Designing a nanobody against a Pseudomonas DUF3077 domain-containing protein

Target, from unclassified Pseudomonas: MEGDDNVGEAKAVTAGELVIILGQYHSAIARLGSGIISLSGALKHSEDVDVKQAADEAWVKLNEFIDCMEGVADGLNALTQKKEA

Starting nanobody, numbered sequentially along the chain: EVQLVESGGGLVQPGGSLRLSCAASGRIDGLYQMGWYRQAPGKGRELVAGIESRYGSTGYADSVKGRFTISRDNAKNTLYLQMNSLRPEDTAVYYCAFLILERSDGFEYFVRYWGQGTLVTVSS

Computed backbone of the complex, before any changes:
């Protein structure tokens, strides 16, 4: 077996191709997250107690989401730093 | 890239007050949140207080609500944390952080930039 990672009919995907696809999903999720951060910020100024409480709860979830997003970005960077022999 | 420098830490008696400052320099395009984190010895870093960038709304950890106030200078890229009624368990290194949505090579990433930290010690 040579060092070629082409697996035939199953269509091999390179690490570079995979990182590009996952990076596009990451970007879409990041843009959605940025919109929700701003929306939550606006809603925390509401005079309606229930709306303000919901925005406070969203604030907690958004911080957890941001932590996850940073972890994914770190993982994607690690994949691009890996060297093939 | 953004550089953040904290100041205002020190030694204070229980019940005392301190005001931390965080001066930002560099590009802050795409800024979404500013916040203060702290790390006590042997523990992970935890969010203490944050401000959402566009509308200025704030959030606090339950352990500091009513005692700490986060604010910013709208003329400068400076973030503050007013800490009142300090307790020994507030002893930690305090870090400011700016959350930026950056664009690089056609992709967007949330990046949190950190300061070097400022030590707060609450002890009698």
């Amino acid at each position: 077996m040579e060092g070629d990672d082409n697996v035939g009919e199953a269509k091999a995907v390179t690490a570079g191709e995979l990182v590009i696809i996952l990076g596009q999903y990451h970007s879409a999720i990041a843009r959605l997250g940025s919109g929700i951060i701003s929306l939550s910020g606006a809603l925390k100024h509401s005079e309606d107690v229930d709306v303000k409480q919901a925005a406070d709860e969203a604030w907690v979830k958004l911080n957890e989401f941001i932590d996850c997003m940073e972890g994914v970005a770190d993982g994607l960077n690690a994949l691009t730093q890996k060297k093939e022999a | 890239e953004v550089q953040l420098v904290e100041s205002g830490g020190g030694l204070v008696q229980p019940g005392g007050s301190l005001r931390l400052s965080c001066a930002a320099s560099g590009r802050i395009d795409g800024l979404y949140q500013m916040g203060w984190y702290r790390q006590a010895p042997g523990k992970g870093r935890e969010l203490v207080a944050g401000i959402e960038s566009r509308y200025g709304s704030t959030g606090y950890a339950d352990s500091v609500k009513g005692r700490f106030t986060i604010s910013r200078d709208n003329a400068k890229n400076t973030l503050y944390l007013q800490m009142n009624s300090l307790r020994p368990e507030d002893t930690a290194v305090y870090y400011c952080a700016f959350l930026i949505l950056e664009r690089s090579d056609g992709f967007e990433y949330f990046v949190r930039y950190w300061g070097q930290g400022t030590l707060v010690t609450v002890s009698s």

All structures here are computed, and every effect on binding is predicted from those modelled interfaces rather than measured.

Round 1. What happens when the binder's Ile51 goes to Trp and Phe107 to Leu? Prediction: the variant scores far below the starting design and cannot be placed reliably on the target. Ile51 in CDR2 only grazed target Trp59, while Phe107 in CDR3 lay against target Ile20 and Gly23. The added bulk or the lost ring could be responsible, and the pair does not separate them.

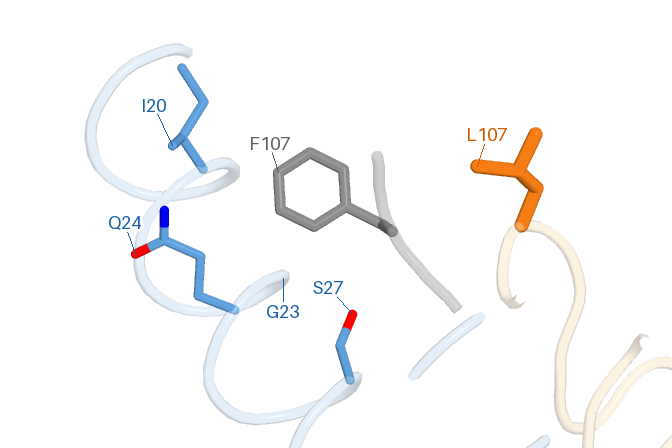
Phe107 to Leu, laid onto the earlier pose by target Ile20, Gly23, Gln24 and Ser27, with the old side chain gray, the new one orange and target residues blue. The close-ups each come from a single predicted structure, whose polar contacts are dashed; the text goes by what most predictions agree on, which may be fewer bonds.

Round 2. How does Arg54 to His in CDR2 fare together with Phe107 to Asn? Prediction: binding is much less likely, by the model, and no dependable pose emerges. Arg54 had little contact beyond brushing target Ser38. A small polar Asn seems a poor match for the nonpolar patch that Phe107 covered, though either mutation may contribute.

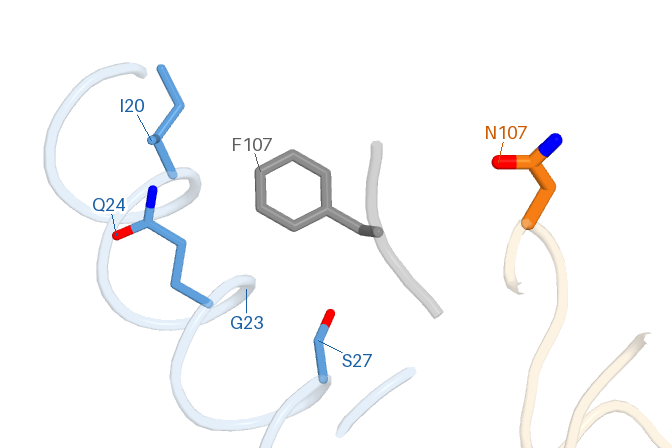
Phe107 to Asn, laid onto the earlier pose near target Ile20 and Gly23.

Round 3. What follows from Gly50 to Trp in CDR2 and Arg112 to Lys in CDR3? Prediction: the pair scores far below the current lead, still the starting design, and its placement is uncertain. Gly50 just reached target Trp59, and Arg112 formed salt bridges with target Asp67 and Glu70. Lys keeps the positive charge, so a large ring where there was no side chain is the likelier suspect.

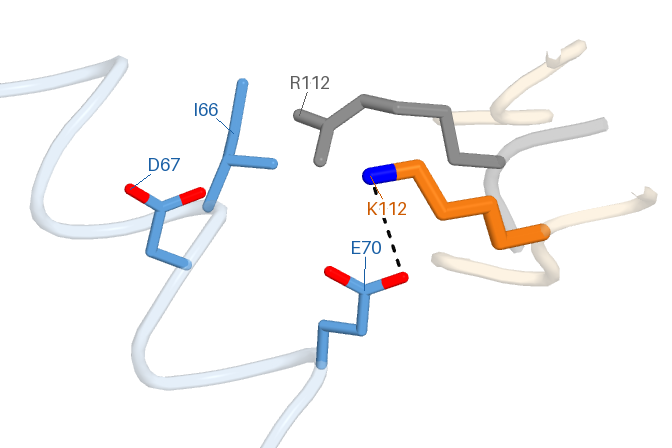
Arg112 to Lys, with target Ile66, Asp67 and Glu70.

Round 4. What does Tyr32 to Phe do in CDR1? Prediction: the variant is less likely to bind, by the model, and has no trustworthy pose. Tyr32 rested on target Ser34 and Ile37. Phe removes only the hydroxyl, which had no identified hydrogen bond, so the contacts leave this loss unexplained.

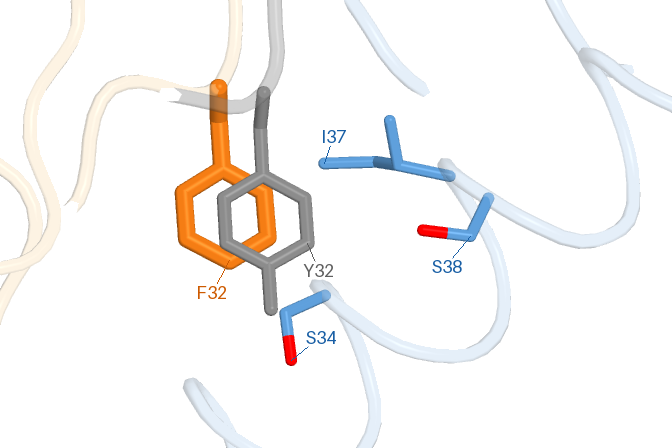
Tyr32 to Phe, beside target Ser34, Ile37 and Ser38.

Round 5. What is the effect of Ser57 to Lys in CDR2? Prediction: it scores far below the current lead, with no reliable complex. Ser57 hydrogen-bonded to the backbone of target Gly41 and sat against that residue and target Lys44. A long side chain probably fits badly so close to the helix, and its positive charge may be repelled by Lys44.

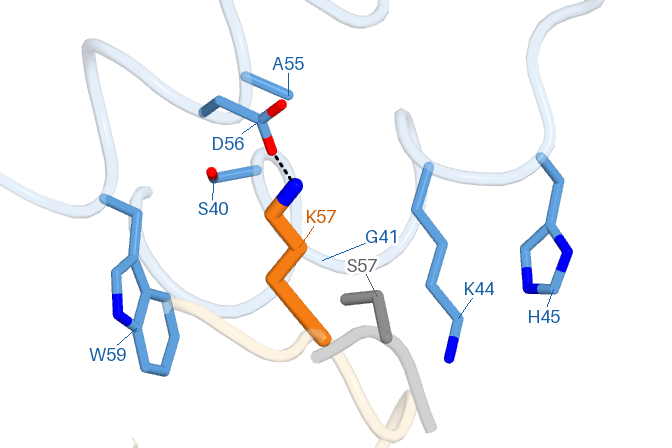
Ser57 to Lys, with target residues including Gly41, Lys44 and His45.

Round 6. Where do Tyr32 to Arg and, in CDR3, Phe110 to Val leave the design? Prediction: far below the current lead, and without a settled pose. Both rings lay against target Ser34 and Ile37, and Phe110 also covered target Ala30. Adding a charge while shrinking its neighbour plausibly spoils this shared packing, but the individual effects are unknown.

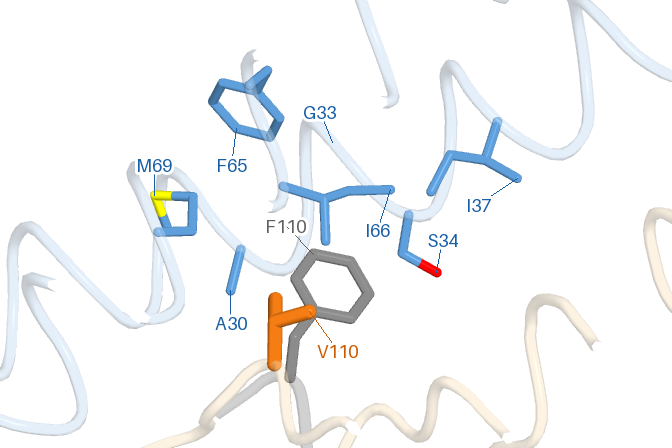
Phe110 to Val, among target residues including Ala30, Ser34 and Ile37.

Round 7. How does Phe107 to Ser fare on its own? Prediction: the model rates binding as less likely and finds no convincing pose. Ser is too small to cover target Ile20 and Gly23 as the ring did. Glycine leaves a helix surface open to a flat side chain, and this single mutation suggests that such coverage matters.

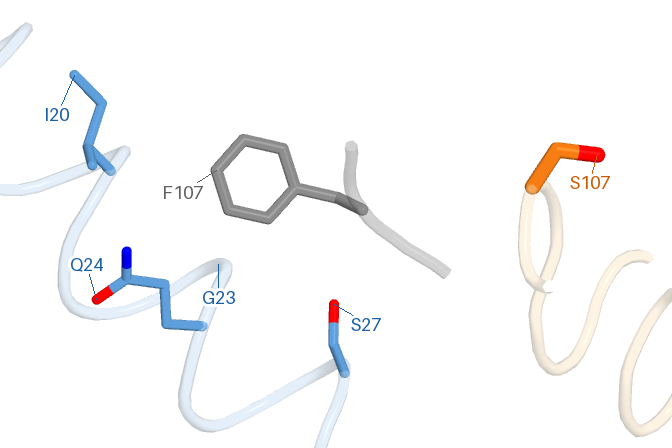
Phe107 to Ser, laid onto the earlier pose near target Ile20, Gly23 and Ser27.

Round 8. What comes of Glu108 to Asp in CDR3? Prediction: the variant scores above the starting design and becomes the current lead. Like Glu, Asp makes a backbone hydrogen bond to target Ser27, packs against Ser27 and Arg31, and forms a salt bridge with Arg31. Elsewhere, binder Glu52 gains contact with target Trp59. A shorter side chain may sit more comfortably here, although the unchanged local contacts do not show why.

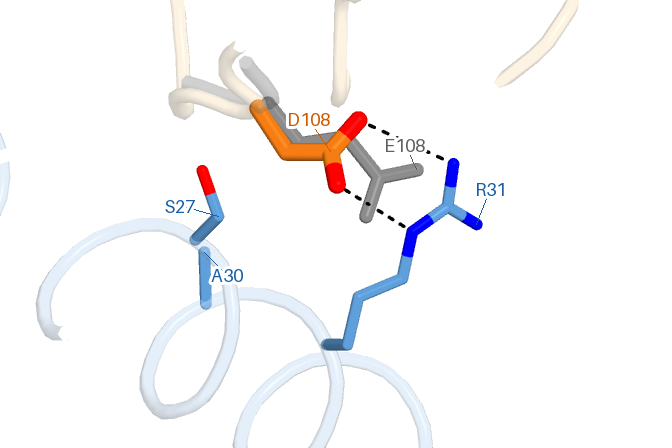
Glu108 to Asp, with target Ser27, Ala30 and Arg31.

Round 9. What happens with Leu99 to Gln and Val111 to Ile, both in CDR3? Prediction: the pair is far less likely to bind, by the model, which cannot position it with confidence. Leu99 met target Ile66, while Val111 hardly reached target Glu70. A polar amide may be a poor partner for Ile66, though the larger residue at 111 could also matter.

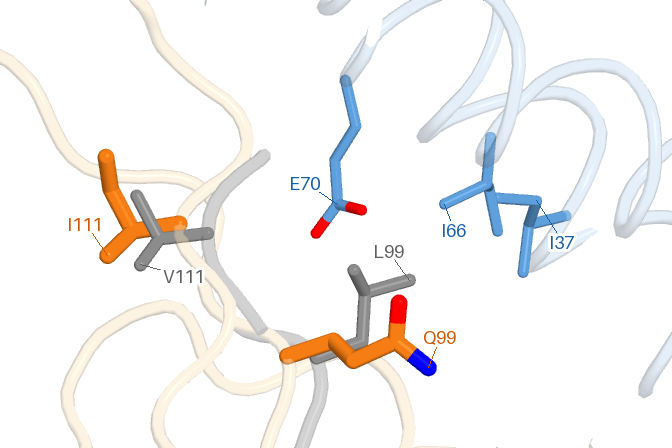
Leu99 to Gln and Val111 to Ile, with target Ile37, Ile66 and Glu70.

Round 10. How do Leu99 to Tyr and Tyr109 to His in CDR3 compare with the current lead? Prediction: they score far below it, and the pose is unresolved. Leu99 packed against target Ile66, and Tyr109 against target Ala73. Tyr may be too bulky for the first site, or His too small and polar for the second.

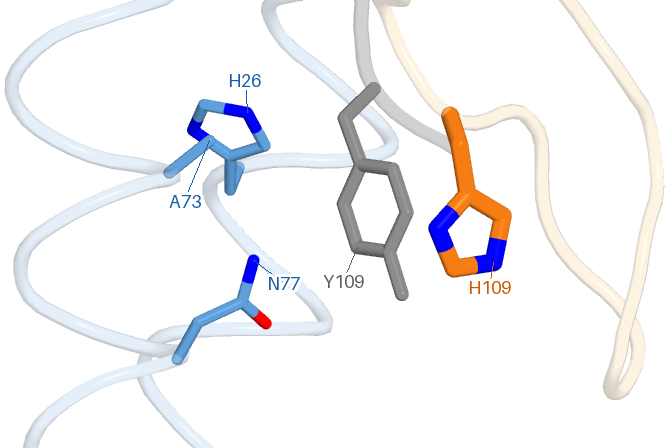
Tyr109 to His, laid onto the earlier pose by target His26, Ala73 and Asn77.

Round 11. What do Leu99 to Thr and Phe107 to Tyr do together? Prediction: by the model, binding becomes far less likely, with no credible placement. Thr has less reach than the Leu that touched target Ile66. Tyr adds a hydroxyl to a ring that, in the current lead, lies on target Ile20, Gly23 and Gln24. Either could disturb the fit.

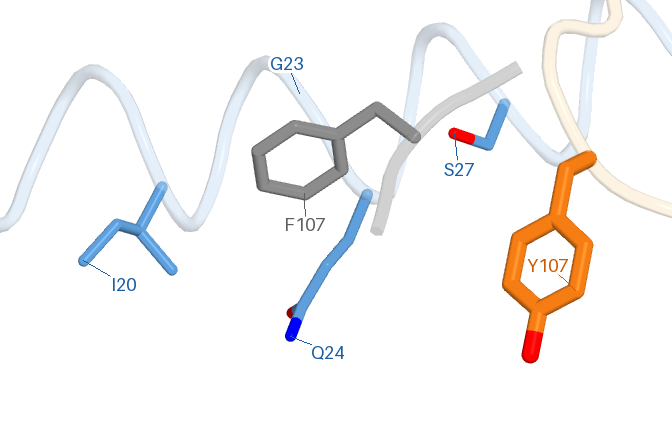
Phe107 to Tyr, laid onto the earlier pose near target Ile20, Gly23 and Gln24.

Round 12. What is the result of Tyr32 to Leu? Prediction: it scores above the current lead and takes its place, retaining Asp108. Leu keeps the contact with target Ser34 but gives up Ile37. Meanwhile, binder Phe110 trades target Ser34 and Ile37 for Phe65 and Ile66. A nonpolar side chain slimmer than a ring may let Phe110 settle into more hydrophobic surroundings, which would also fit the lack of benefit from Phe at 32.

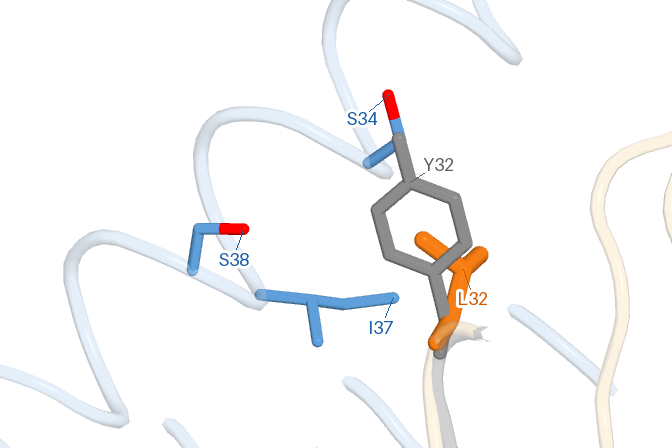
Tyr32 to Leu, next to target Ser34, Ile37 and Ser38.

Round 13. What changes with Leu32 to Met? Prediction: the variant scores about level with the current lead, so Leu stays. Met reaches target Ile37 as well as Ser34, and binder Phe110 regains Ile37 while losing Ile66. These shifts may offset each other, suggesting that either nonpolar, ringless side chain suits the position.

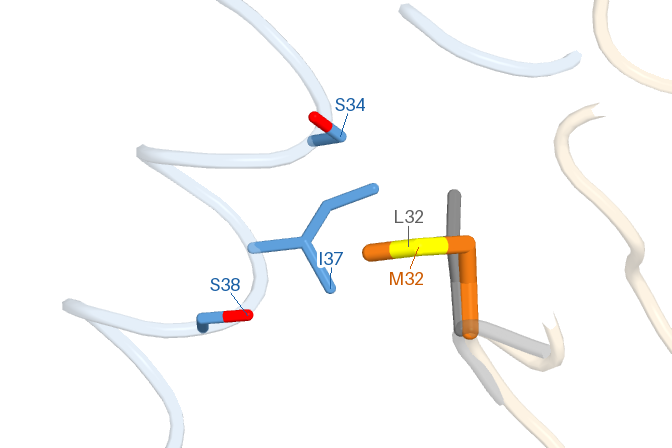
Leu32 to Met, with target Ser34, Ile37 and Ser38.

Round 14. How does the design respond to Tyr55 to Val in CDR2 and Leu99 to Met? Prediction: it scores far below the current lead. Tyr55 spread across target Ser38, Gly41 and Ala42 and made a backbone hydrogen bond to target His45. Val keeps only the Gly41 contact, and binder Glu52 loses its own contact with that glycine. Met99 still meets target Ile66, so the missing ring is the more apparent cause, though it is not tested alone.

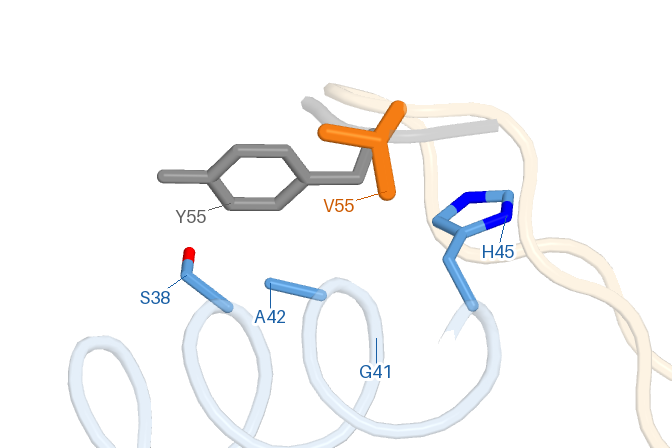
Tyr55 to Val, with target Ser38, Gly41, Ala42 and His45.

Round 15. What follows from Arg103 to Glu and Asp108 to Val in CDR3? Prediction: this variant is more likely to bind, by the model, and is the new current lead. Arg103 held a positive charge close to target Arg31, whereas Glu103 forms a salt bridge with it. Val108 gives up its predecessor's salt bridge but keeps the backbone hydrogen bond to target Ser27 and the packing on Ser27 and Arg31. The pair plausibly works by relieving repulsion while still giving Arg31 an acidic partner, and neither mutation can be credited alone.

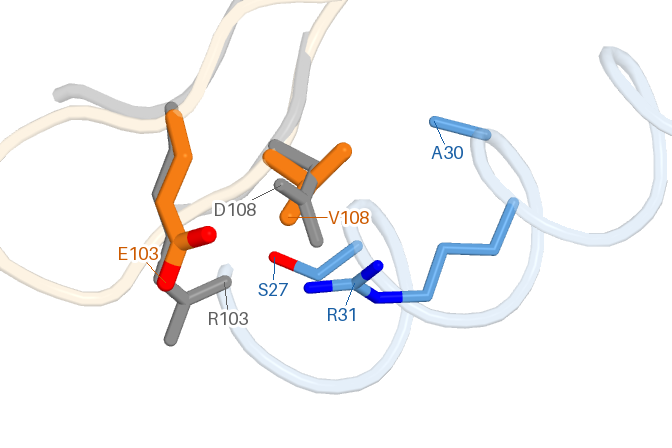
Arg103 to Glu and Asp108 to Val, with target Ser27, Ala30 and Arg31.

Round 16. What do Thr58 to Trp in CDR2 and Phe107 to His bring? Prediction: the variant scores far below the current lead. Trp58 preserves the backbone hydrogen bond to target Lys44, but binder Ser57 loses contact with target His45. His107 leaves target Gly23, where Phe rested, and only skims Ser27. The smaller, more polar ring may cover this surface poorly, though the bulk of Trp58 could share the blame.

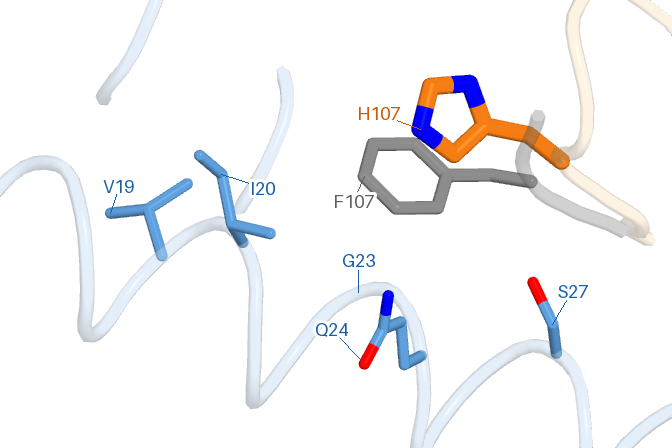
Phe107 to His, near target residues including Gly23 and Ser27.

Round 17. What happens with Ser57 to Gly and Arg112 to Lys? Prediction: the pair scores above the current lead and replaces it. Gly57 gives up Ser's packing on target Gly41, Lys44 and His45, and its hydrogen bond with Gly41 is now backbone to backbone. Lys112 keeps the salt bridges to target Asp67 and Glu70 and the packing on Glu70, and adds a backbone hydrogen bond to Glu70. Binder Gln33 gains a hydrogen bond to target Asn63, and framework Leu47 meets target Trp59 and Asn63, while Glu52 loses Trp59 and Tyr55 loses Gly41. Removing the side chain at 57 may let the binder reseat, but the two contributions cannot be separated. The result also points to Trp50 as the likelier problem in round 3.

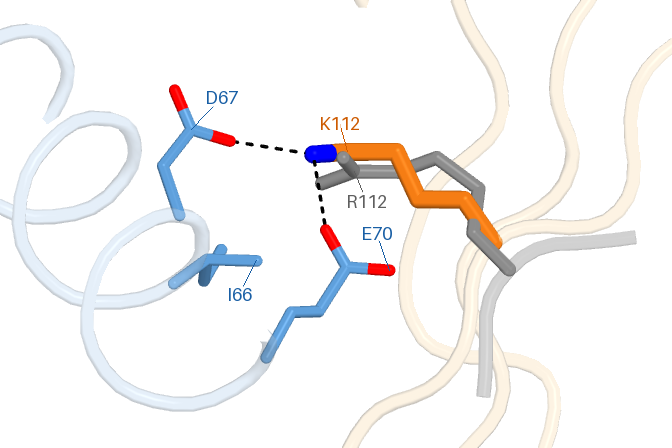
Arg112 to Lys, beside target Ile66, Asp67 and Glu70.

The best design overall is the one from round 17, carrying Leu32, Gly57, Glu103, Val108 and Lys112. It scores far above the starting design, and its interface is predicted with confidence.

Final nanobody: EVQLVESGGGLVQPGGSLRLSCAASGRIDGLLQMGWYRQAPGKGRELVAGIESRYGGTGYADSVKGRFTISRDNAKNTLYLQMNSLRPEDTAVYYCAFLILEESDGFVYFVKYWGQGTLVTVSS

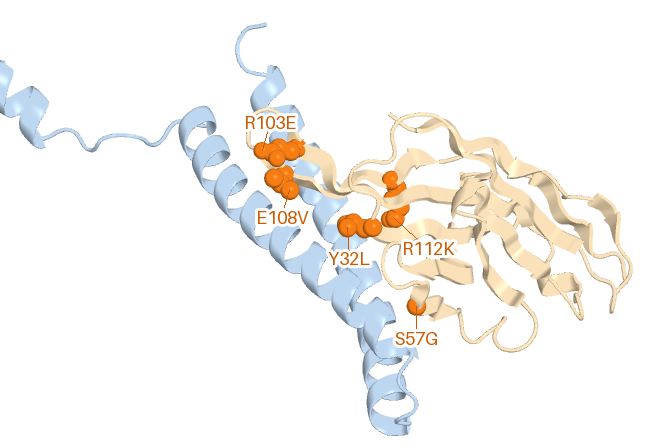
The whole final complex, with the target pale blue, the binder pale orange and side chains that differ from the start as orange spheres.

What does this target want from a binder? The predictions favor nonpolar coverage of its helices, largely by CDR3. In the final model, binder Phe107 lies on target Gly23, His26, Ala73 and Leu76, and binder Phe110 on target Ala30, Gly33, Ile37, Phe65 and Met69. Binder Leu99 meets target Ile66, and Leu or Met at binder position 32 suits target Ser34 and Ile37. Outside the loops, binder Leu47 covers target Trp59 and Asn63, with binder Gln33 hydrogen-bonding to the latter.

They also favor complementary charges: an acid at binder position 103 for target Arg31, and a base at 112 for target Asp67 and Glu70. With Glu103 present, position 108 can be nonpolar, since its hydrogen bond to target Ser27 uses the backbone. In CDR2, the favored arrangement has Tyr55 over target Ser38 and Ala42, a very small residue at 57 beside target Gly41, and a backbone hydrogen bond from 58 to target Lys44.

The predictions argue against Lys at 57, Phe at 32 and Ser at 107, each tested alone. Every other replacement of Phe107 also scores lower, as do variants that replace Leu99, shrink Tyr55, Tyr109 or Phe110, or put Trp at 50, 51 or 58. Those all come from paired mutations, so they are less certain warnings.